Client: The target is UPF0102 protein OPDIPICF_00575, from a BD1-7 clade bacterium.

Target sequence: MLTDGIVIRLGTNTKTIGDYYEDVALDFLKEQGCQLVTRNFHSRRGEIDLIVKDDKTLVFVEVRFRRNPNYGSPLDTVTKDKQVKLTACAQYFLQTQAKYQHYECRFDAISITGDPDHLDIDWIKQAFVANS

Starting minibinder: SFESNVEEFIRMMEELVEGDPEAEEAFREAKRLFAELRAANRMKDKAAQRRMMRILERVLDLVNEKIEREEAAAQ

In silico complex, binder last:
């Protein structure tokens, strides 16, 4: 349905492009020694792109992609609205996964800029701090 | 999968490129490359995926530019 009369305004990314760069971010994190726990974790309160282990820390990762780094909001910041949603979703994950309830936790962002052959990947550890 | 995501992108863009010769040409190139890669069973090849993504991102940029021009013209 093109089309229910709603013009879908396309931003700089689509689902197809977003999914590709989530895979790029995951590969990068694996190269850095992280282990995948789960991806695309959903709850009624939000979703988390990637959940990984970085040594003894459970890390909730937001992936951001922008082809031109000179335009738009800084990629190394997570909005307060997004922070609330990510925190609520992470709390739900921990409530359902007893194995990880006693882990130290962190919220990171992966910022990816450039074109497919010349990507600049920036890992922002502790992109924000949540009350948990 | 990457292949199914590209199929979805192509479906979304088919009508959006109409009326802009540059967007139409880039879209034809995207469809040609996708068909080529699928026929060669290369959709899981990382280099092939990068080639595909370069074209898809160009199509998206051209479509976004077209939409912005149309919105400005509608004032």
């Amino acid at each position: 349905m093109l089309t229910d009369g709603i013009v879908i305004r396309l931003g700089t990314n689509t689902k197809t492009i977003g999914d590709y760069y989530e895979d790029v971010a995951l590969d990068f994190l694996k190269e850095q020694g992280c282990q995948l726990v789960t991806r695309n974790f959903h709850s009624r309160r939000g979703e988390i792109d990637l959940i990984v282990k970085d040594d003894k820390t459970l890390v909730f990762v937001e992936v951001r992609f922008r082809r031109n780094p000179n335009y738009g909001s800084p990629l190394d910041t997570v909005t307060k609205d997004k922070q609330v949603k990510l925190t609520a979703c992470a709390q739900y994950f921990l409530q359902t996964q007893a194995k990880y309830q006693h882990y130290e936790c962190r919220f990171d962002a992966i910022s990816i800029t450039g074109d497919p052959d010349h990507l600049d990947i920036d890992w922002i550890k502790q992109a924000f701090v949540a009350n948990s | 999968s990457f292949e199914s995501n590209v199929e979805e992108f192509i479906r979304m863009m088919e009508e959006l490129v109409e009326g802009d010769p540059e967007a139409e040409e880039a879209f034809r190139e995207a469809k040609r490359l996708f068909a080529e890669l699928r026929a060669a069973n290369r959709m899981k090849d990382k280099a092939a995926q990068r080639r595909m993504m370069r074209i898809l991102e160009r199509v998206l940029d051209l479509v976004n530019e077209k939409i912005e021009r149309e919105e400005a013209a509608a004032q």

Consultant: All structures and binding effects here come from computer prediction, not laboratory measurement.

Client: Does L60D damage the interface?

Consultant: No, it is predicted to benefit binding, and becomes the working design. On the binder's third helix, L60 rests against target L10, T14 and I17. Aspartate keeps only I17 but adds a salt bridge to target R67, which plausibly outweighs the lost hydrophobic contact.

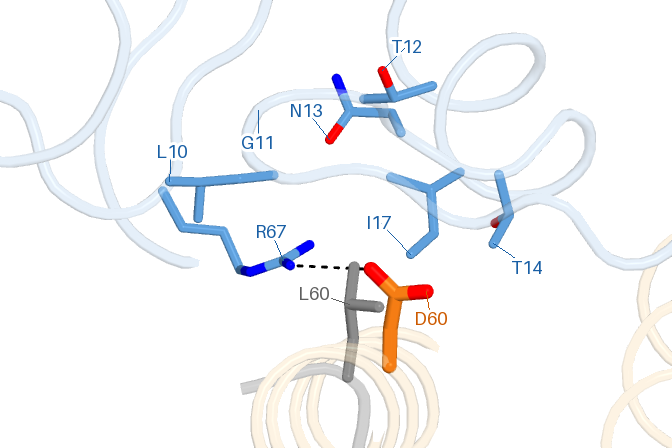
L60D, with the old side chain gray, the new one orange, and target residues including L10, T14, I17 and R67 blue. Here and below, any dashes link polar atoms that lie close in one sampled model; the text follows the consensus of the predictions, so the two can differ.

Client: Is binding impaired by A74N?

Consultant: No, predicted binding is preserved. Neither residue makes steady target contact from this spot at the end of helix 3. The working design stays.

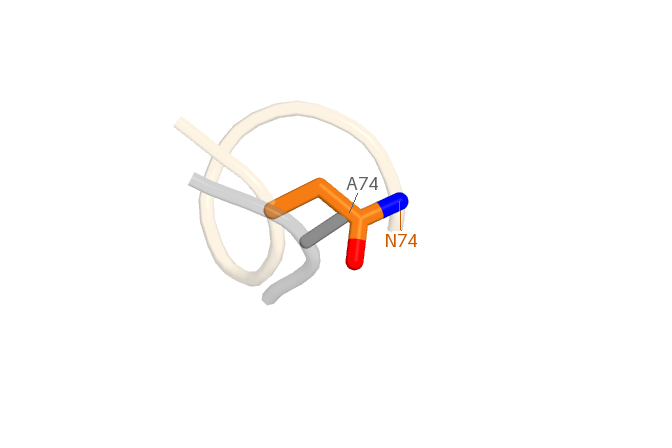
A74N, with no target residue close enough to draw.

Client: Is the mutant with N5Q, R50V, R54V and E57A a downgrade?

Consultant: Yes, a large predicted downgrade, with no reliable pose. In the working design, binder N5 hydrogen-bonds to target T16, R50 pairs with target D117, R54 with D115 and D117, and E57 hydrogen-bonds to target Y21. Stripping the charges facing that acidic loop is a plausible cause, but no single swap can be blamed.

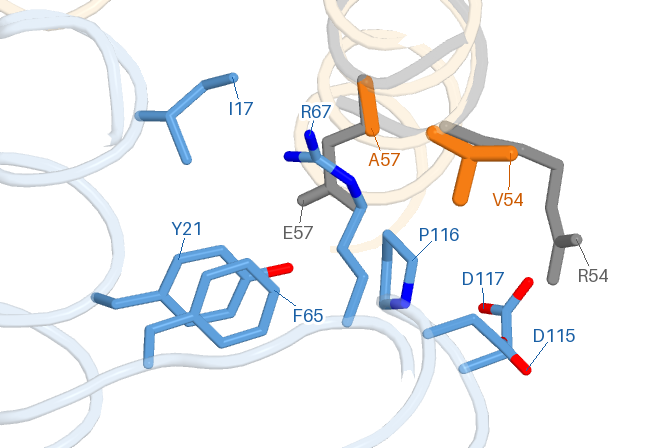
E57A and R54V laid onto the earlier pose, near target Y21, R67, D115 and D117.

Client: Which binds more strongly, the working design or a mutant with F2Y, F9H, M53F and D60E?

Consultant: The working design, by a wide predicted margin; the mutant finds no convincing placement. Beforehand, binder F2 lies against target Y20, F9 against T14 and T16, and M53 against I17, Y20 and P116, while D60 pairs with R67. Added polarity or bulk could spoil that fit, though the effects are inseparable here.

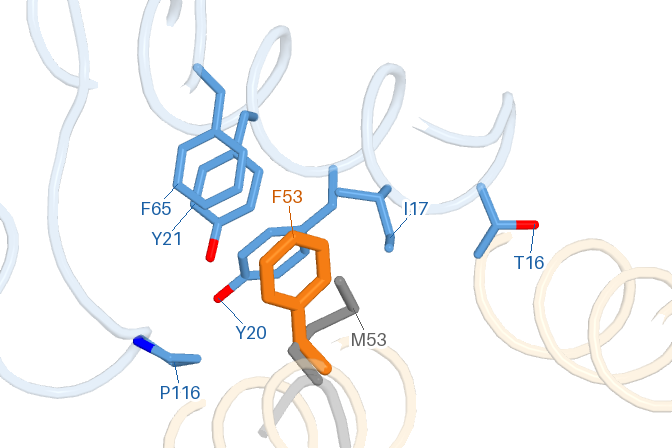
M53F laid onto the earlier pose, near target I17, Y20, Y21 and P116.

Client: Do L56I, E57L, R58D and E68A together harm the interface?

Consultant: No, modelled binding improves, and all four carry forward. On helix 3, I56 settles against target I17, which leucine only grazed. L57 gives up glutamate's contact with target Y21, keeps I17, F65, R67 and P116, and gains a backbone hydrogen bond to R67. D58 forms a salt bridge with R67 where arginine had no steady partner, and A68 loses a faint touch on target L10.

The pose shifts, binder D60 loses its bridge, and binder N5 regains a hydrogen bond to target D19. Leucine on a largely hydrophobic patch and an acid beside arginine both make sense, but the credit belongs to the group.

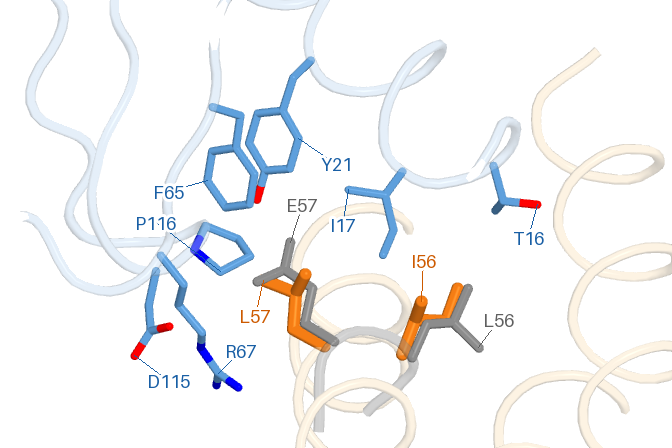
E57L and L56I, near target I17, Y21, F65, R67 and P116.

Client: Does A40K impair binding?

Consultant: No, it is expected to hold. This helix 2 position has no steady target contact as alanine or lysine, so the new charge has no partner there. The swap is not kept.

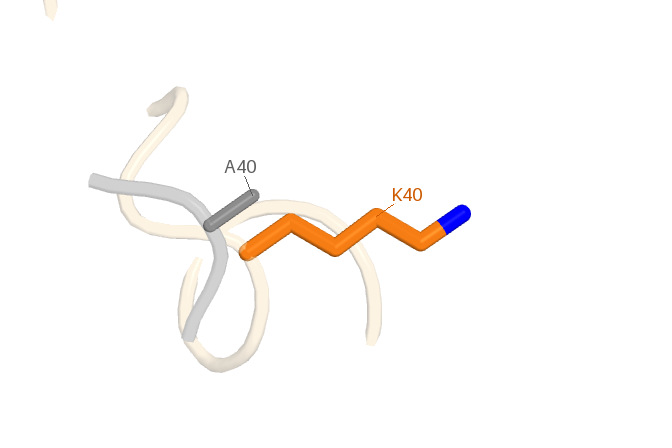
A40K, with no target residue within drawing range.

Client: Should F9R count as a downgrade?

Consultant: Yes, the prediction is worse, so phenylalanine stays. On helix 1, it packs against target T16. Arginine keeps that contact and hydrogen-bonds to target T14, while binder V63 picks up target L10. However, binder M53 and D60 both lose target I17, suggesting that the new bond comes at the expense of more useful packing.

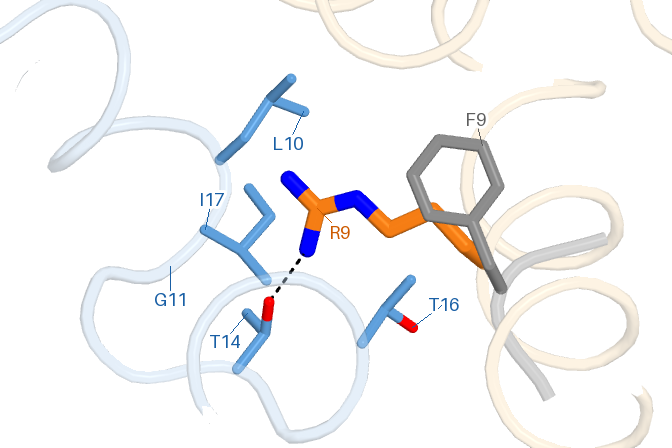
F9R, near target L10, T14, T16 and I17.

Client: How does M53F alone rank against the working design?

Consultant: The working design is predicted to bind far more strongly. Methionine on helix 3 nestles against target I17, Y20 and P116. Phenylalanine touches all three and adds Y21, so lost contacts don't explain the drop. Perhaps a rigid ring fits poorly where a flexible chain can adapt.

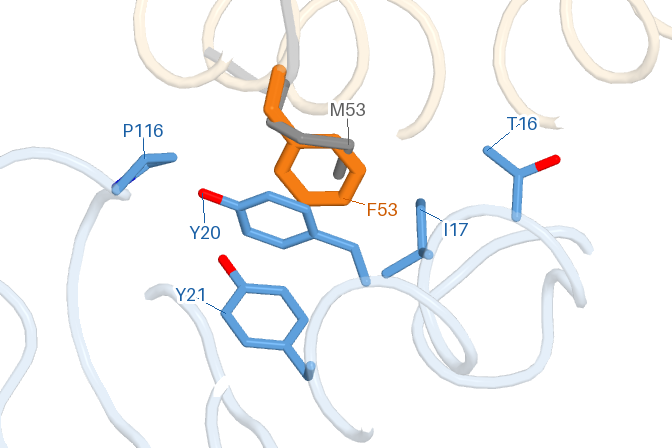
M53F, near target I17, Y20, Y21 and P116.

Client: Does A30M damage the interface?

Consultant: No, it likely benefits binding in the prediction, and joins the working design. Neither residue at this helix 2 position steadily touches the target. The pose shifts, possibly through altered packing within the binder, but the contacts don't explain the gain.

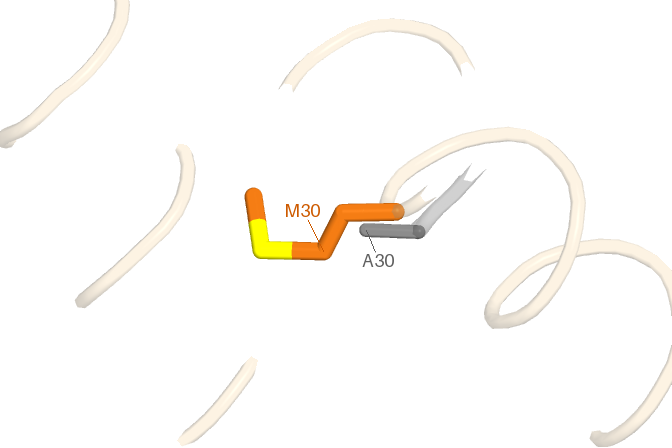
A30M, with no target residue near enough to show.

Client: Is binding impaired by D58I?

Consultant: Yes, severely in the prediction, so aspartate stays. Isoleucine cannot replace its salt bridge to target R67 and makes no steady contact. Binder L57 also loses its backbone bond to R67, and binder F9 loses target T14. Binder D60 takes over the bridge, apparently without compensating.

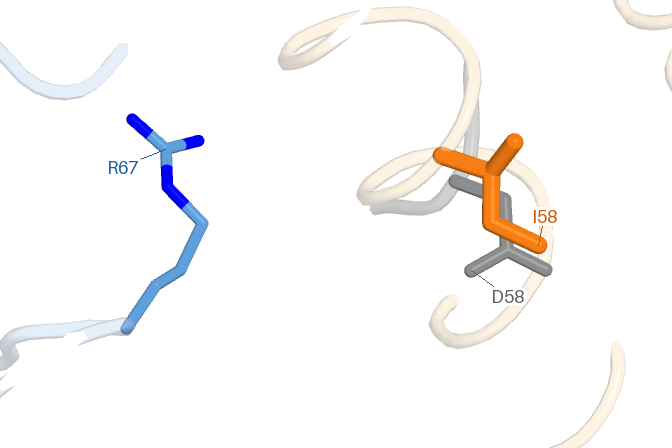
D58I, beside target R67.

Client: Is combining F2M, Q49Y, R50E and M53Q a step down?

Consultant: Yes, a steep predicted one, leaving no trustworthy pose. In the working design, binder F2 and M53 pack against target Y20, Q49 brushes it, and R50 pairs with target D117. Glutamate at 50 would face a like charge, and glutamine at 53 would put a polar group against target I17. Either could contribute.

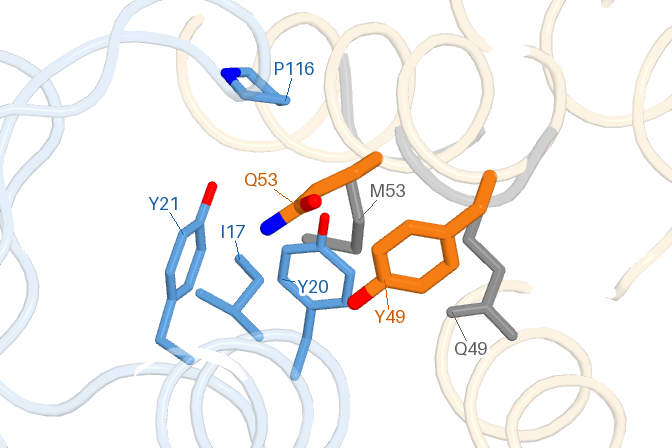
M53Q and Q49Y laid onto the earlier pose, near target I17, Y20, Y21 and P116.

Client: Which is stronger, D58R or the working design?

Consultant: The working design, as predicted. Restoring the original arginine removes the bridge to target R67, and the pose shifts. As with isoleucine, binder D60 takes up that bridge while binder L57 and F9 lose the same contacts; binder R54 also leaves target P116. Both results suggest that position 58 needs its acid, though the contacts don't explain why arginine costs less.

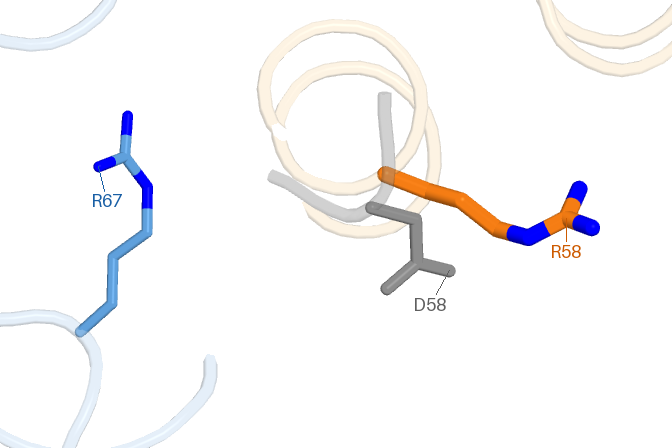
D58R, beside target R67.

Client: Does R54L hurt the interface?

Consultant: Yes, predicted binding suffers greatly, and no dependable pose emerges. From helix 3, R54 bridges target D115 and D117 and rests on P116. Leucine would remove a like charge near target R67, but it cannot pair with either acid, which seems to matter much more. Arginine stays.

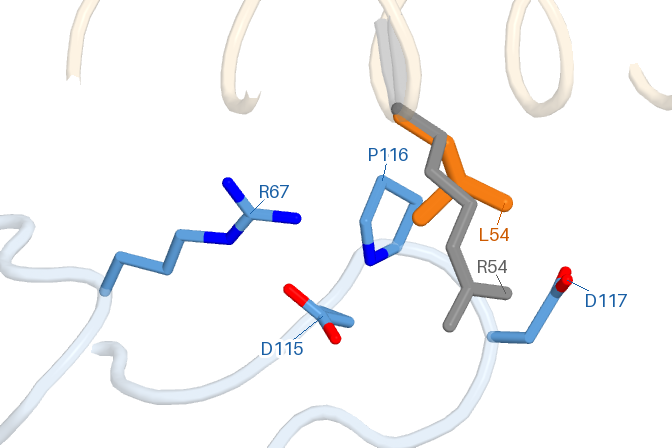
R54L laid onto the earlier pose, near target R67, D115, P116 and D117.

Client: Does K46E weaken binding?

Consultant: No, modelled binding is preserved. Lysine on helix 3 only skims target D27, and glutamate has no steady contact. That charge pairing appears too peripheral to matter, and the working design is unchanged.

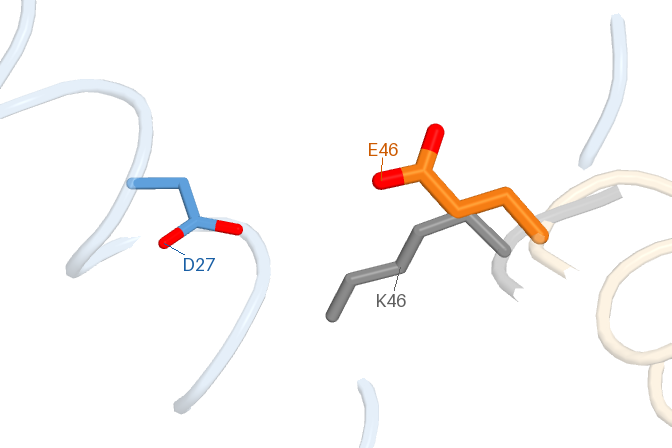
K46E, near target D27.

Client: Is N5Q alone a downgrade?

Consultant: No, it is a lateral move in the prediction, and is not adopted. The longer glutamine on helix 1 keeps the backbone hydrogen bond to target T16 but loses the packing there and the bond to target D19. Those two contacts look dispensable.

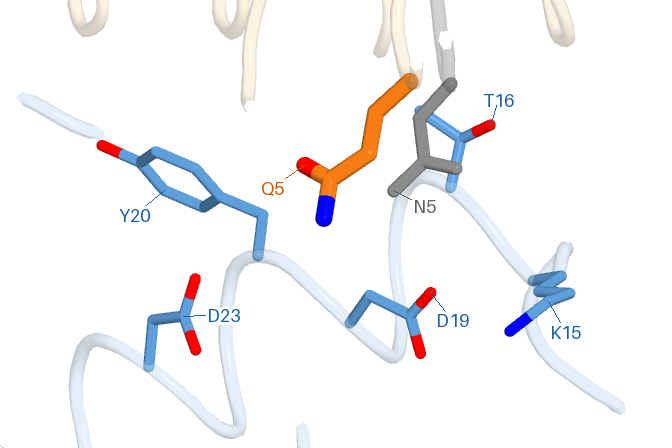
N5Q, near target K15, T16, D19 and Y20.

Client: How does the mutant with N5D, F9H, L16Y and M53T rank?

Consultant: The working design is expected to be far stronger; the mutant has no credible placement. Aspartate at 5 would sit near acidic target D19. Histidine at 9 and threonine at 53 could weaken packing on target T14 and T16, and on I17 and Y20, respectively. Binder L16 has no steady target contact to lose. The individual effects remain unresolved.

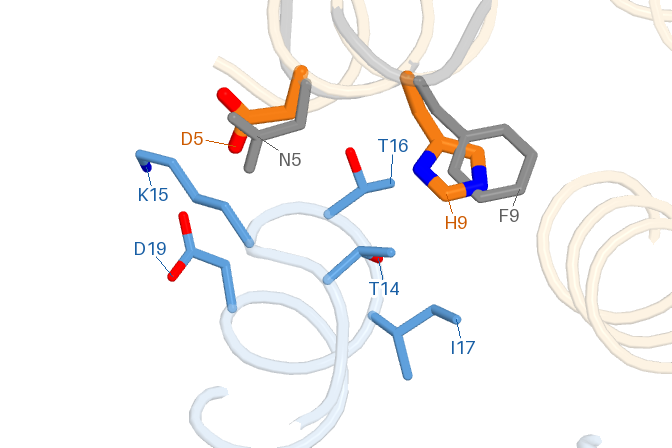
N5D and F9H laid onto the earlier pose, near target T14, T16, I17 and D19.

Client: Which design is best overall?

Consultant: The one carrying A30M, L56I, E57L, R58D, L60D and E68A. It is predicted to bind far better than the start, with a confidently modelled interface.

Final sequence: SFESNVEEFIRMMEELVEGDPEAEEAFREMKRLFAELRAANRMKDKAAQRRMMRIILDVDDLVNEKIAREEAAAQ

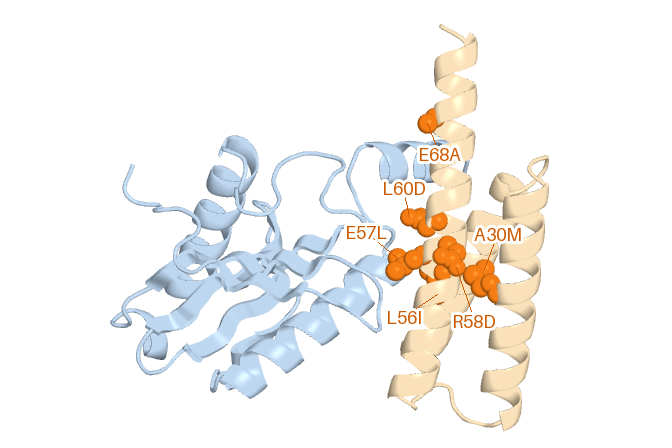
The final complex, with the target pale blue, the binder pale orange, and side chains that differ from the start as orange spheres.

Client: What does this target want from a binder?

Consultant: The predictions favor hydrophobic packing flanked by matched charges, mostly from helix 3. Binder M53, I56 and L57 cover the target patch formed by I17, Y20, F65 and P116, although the latter two were only introduced within a group. On helix 1, F2 meets target Y20 and F9 meets T14 and T16.

They favor arginine at binder 54 for target D115 and D117, supported by R50, and aspartate at 58 for target R67, supported by D61. Aspartate also beats leucine at 60, and methionine helps at 30 for unclear reasons. Positions 40, 46 and 74 tolerate the swaps tried, as does 5 with glutamine.

They disfavor phenylalanine at 53, arginine at 9, and losing the charge pairing at 54 or 58, even when a swap brings new contacts.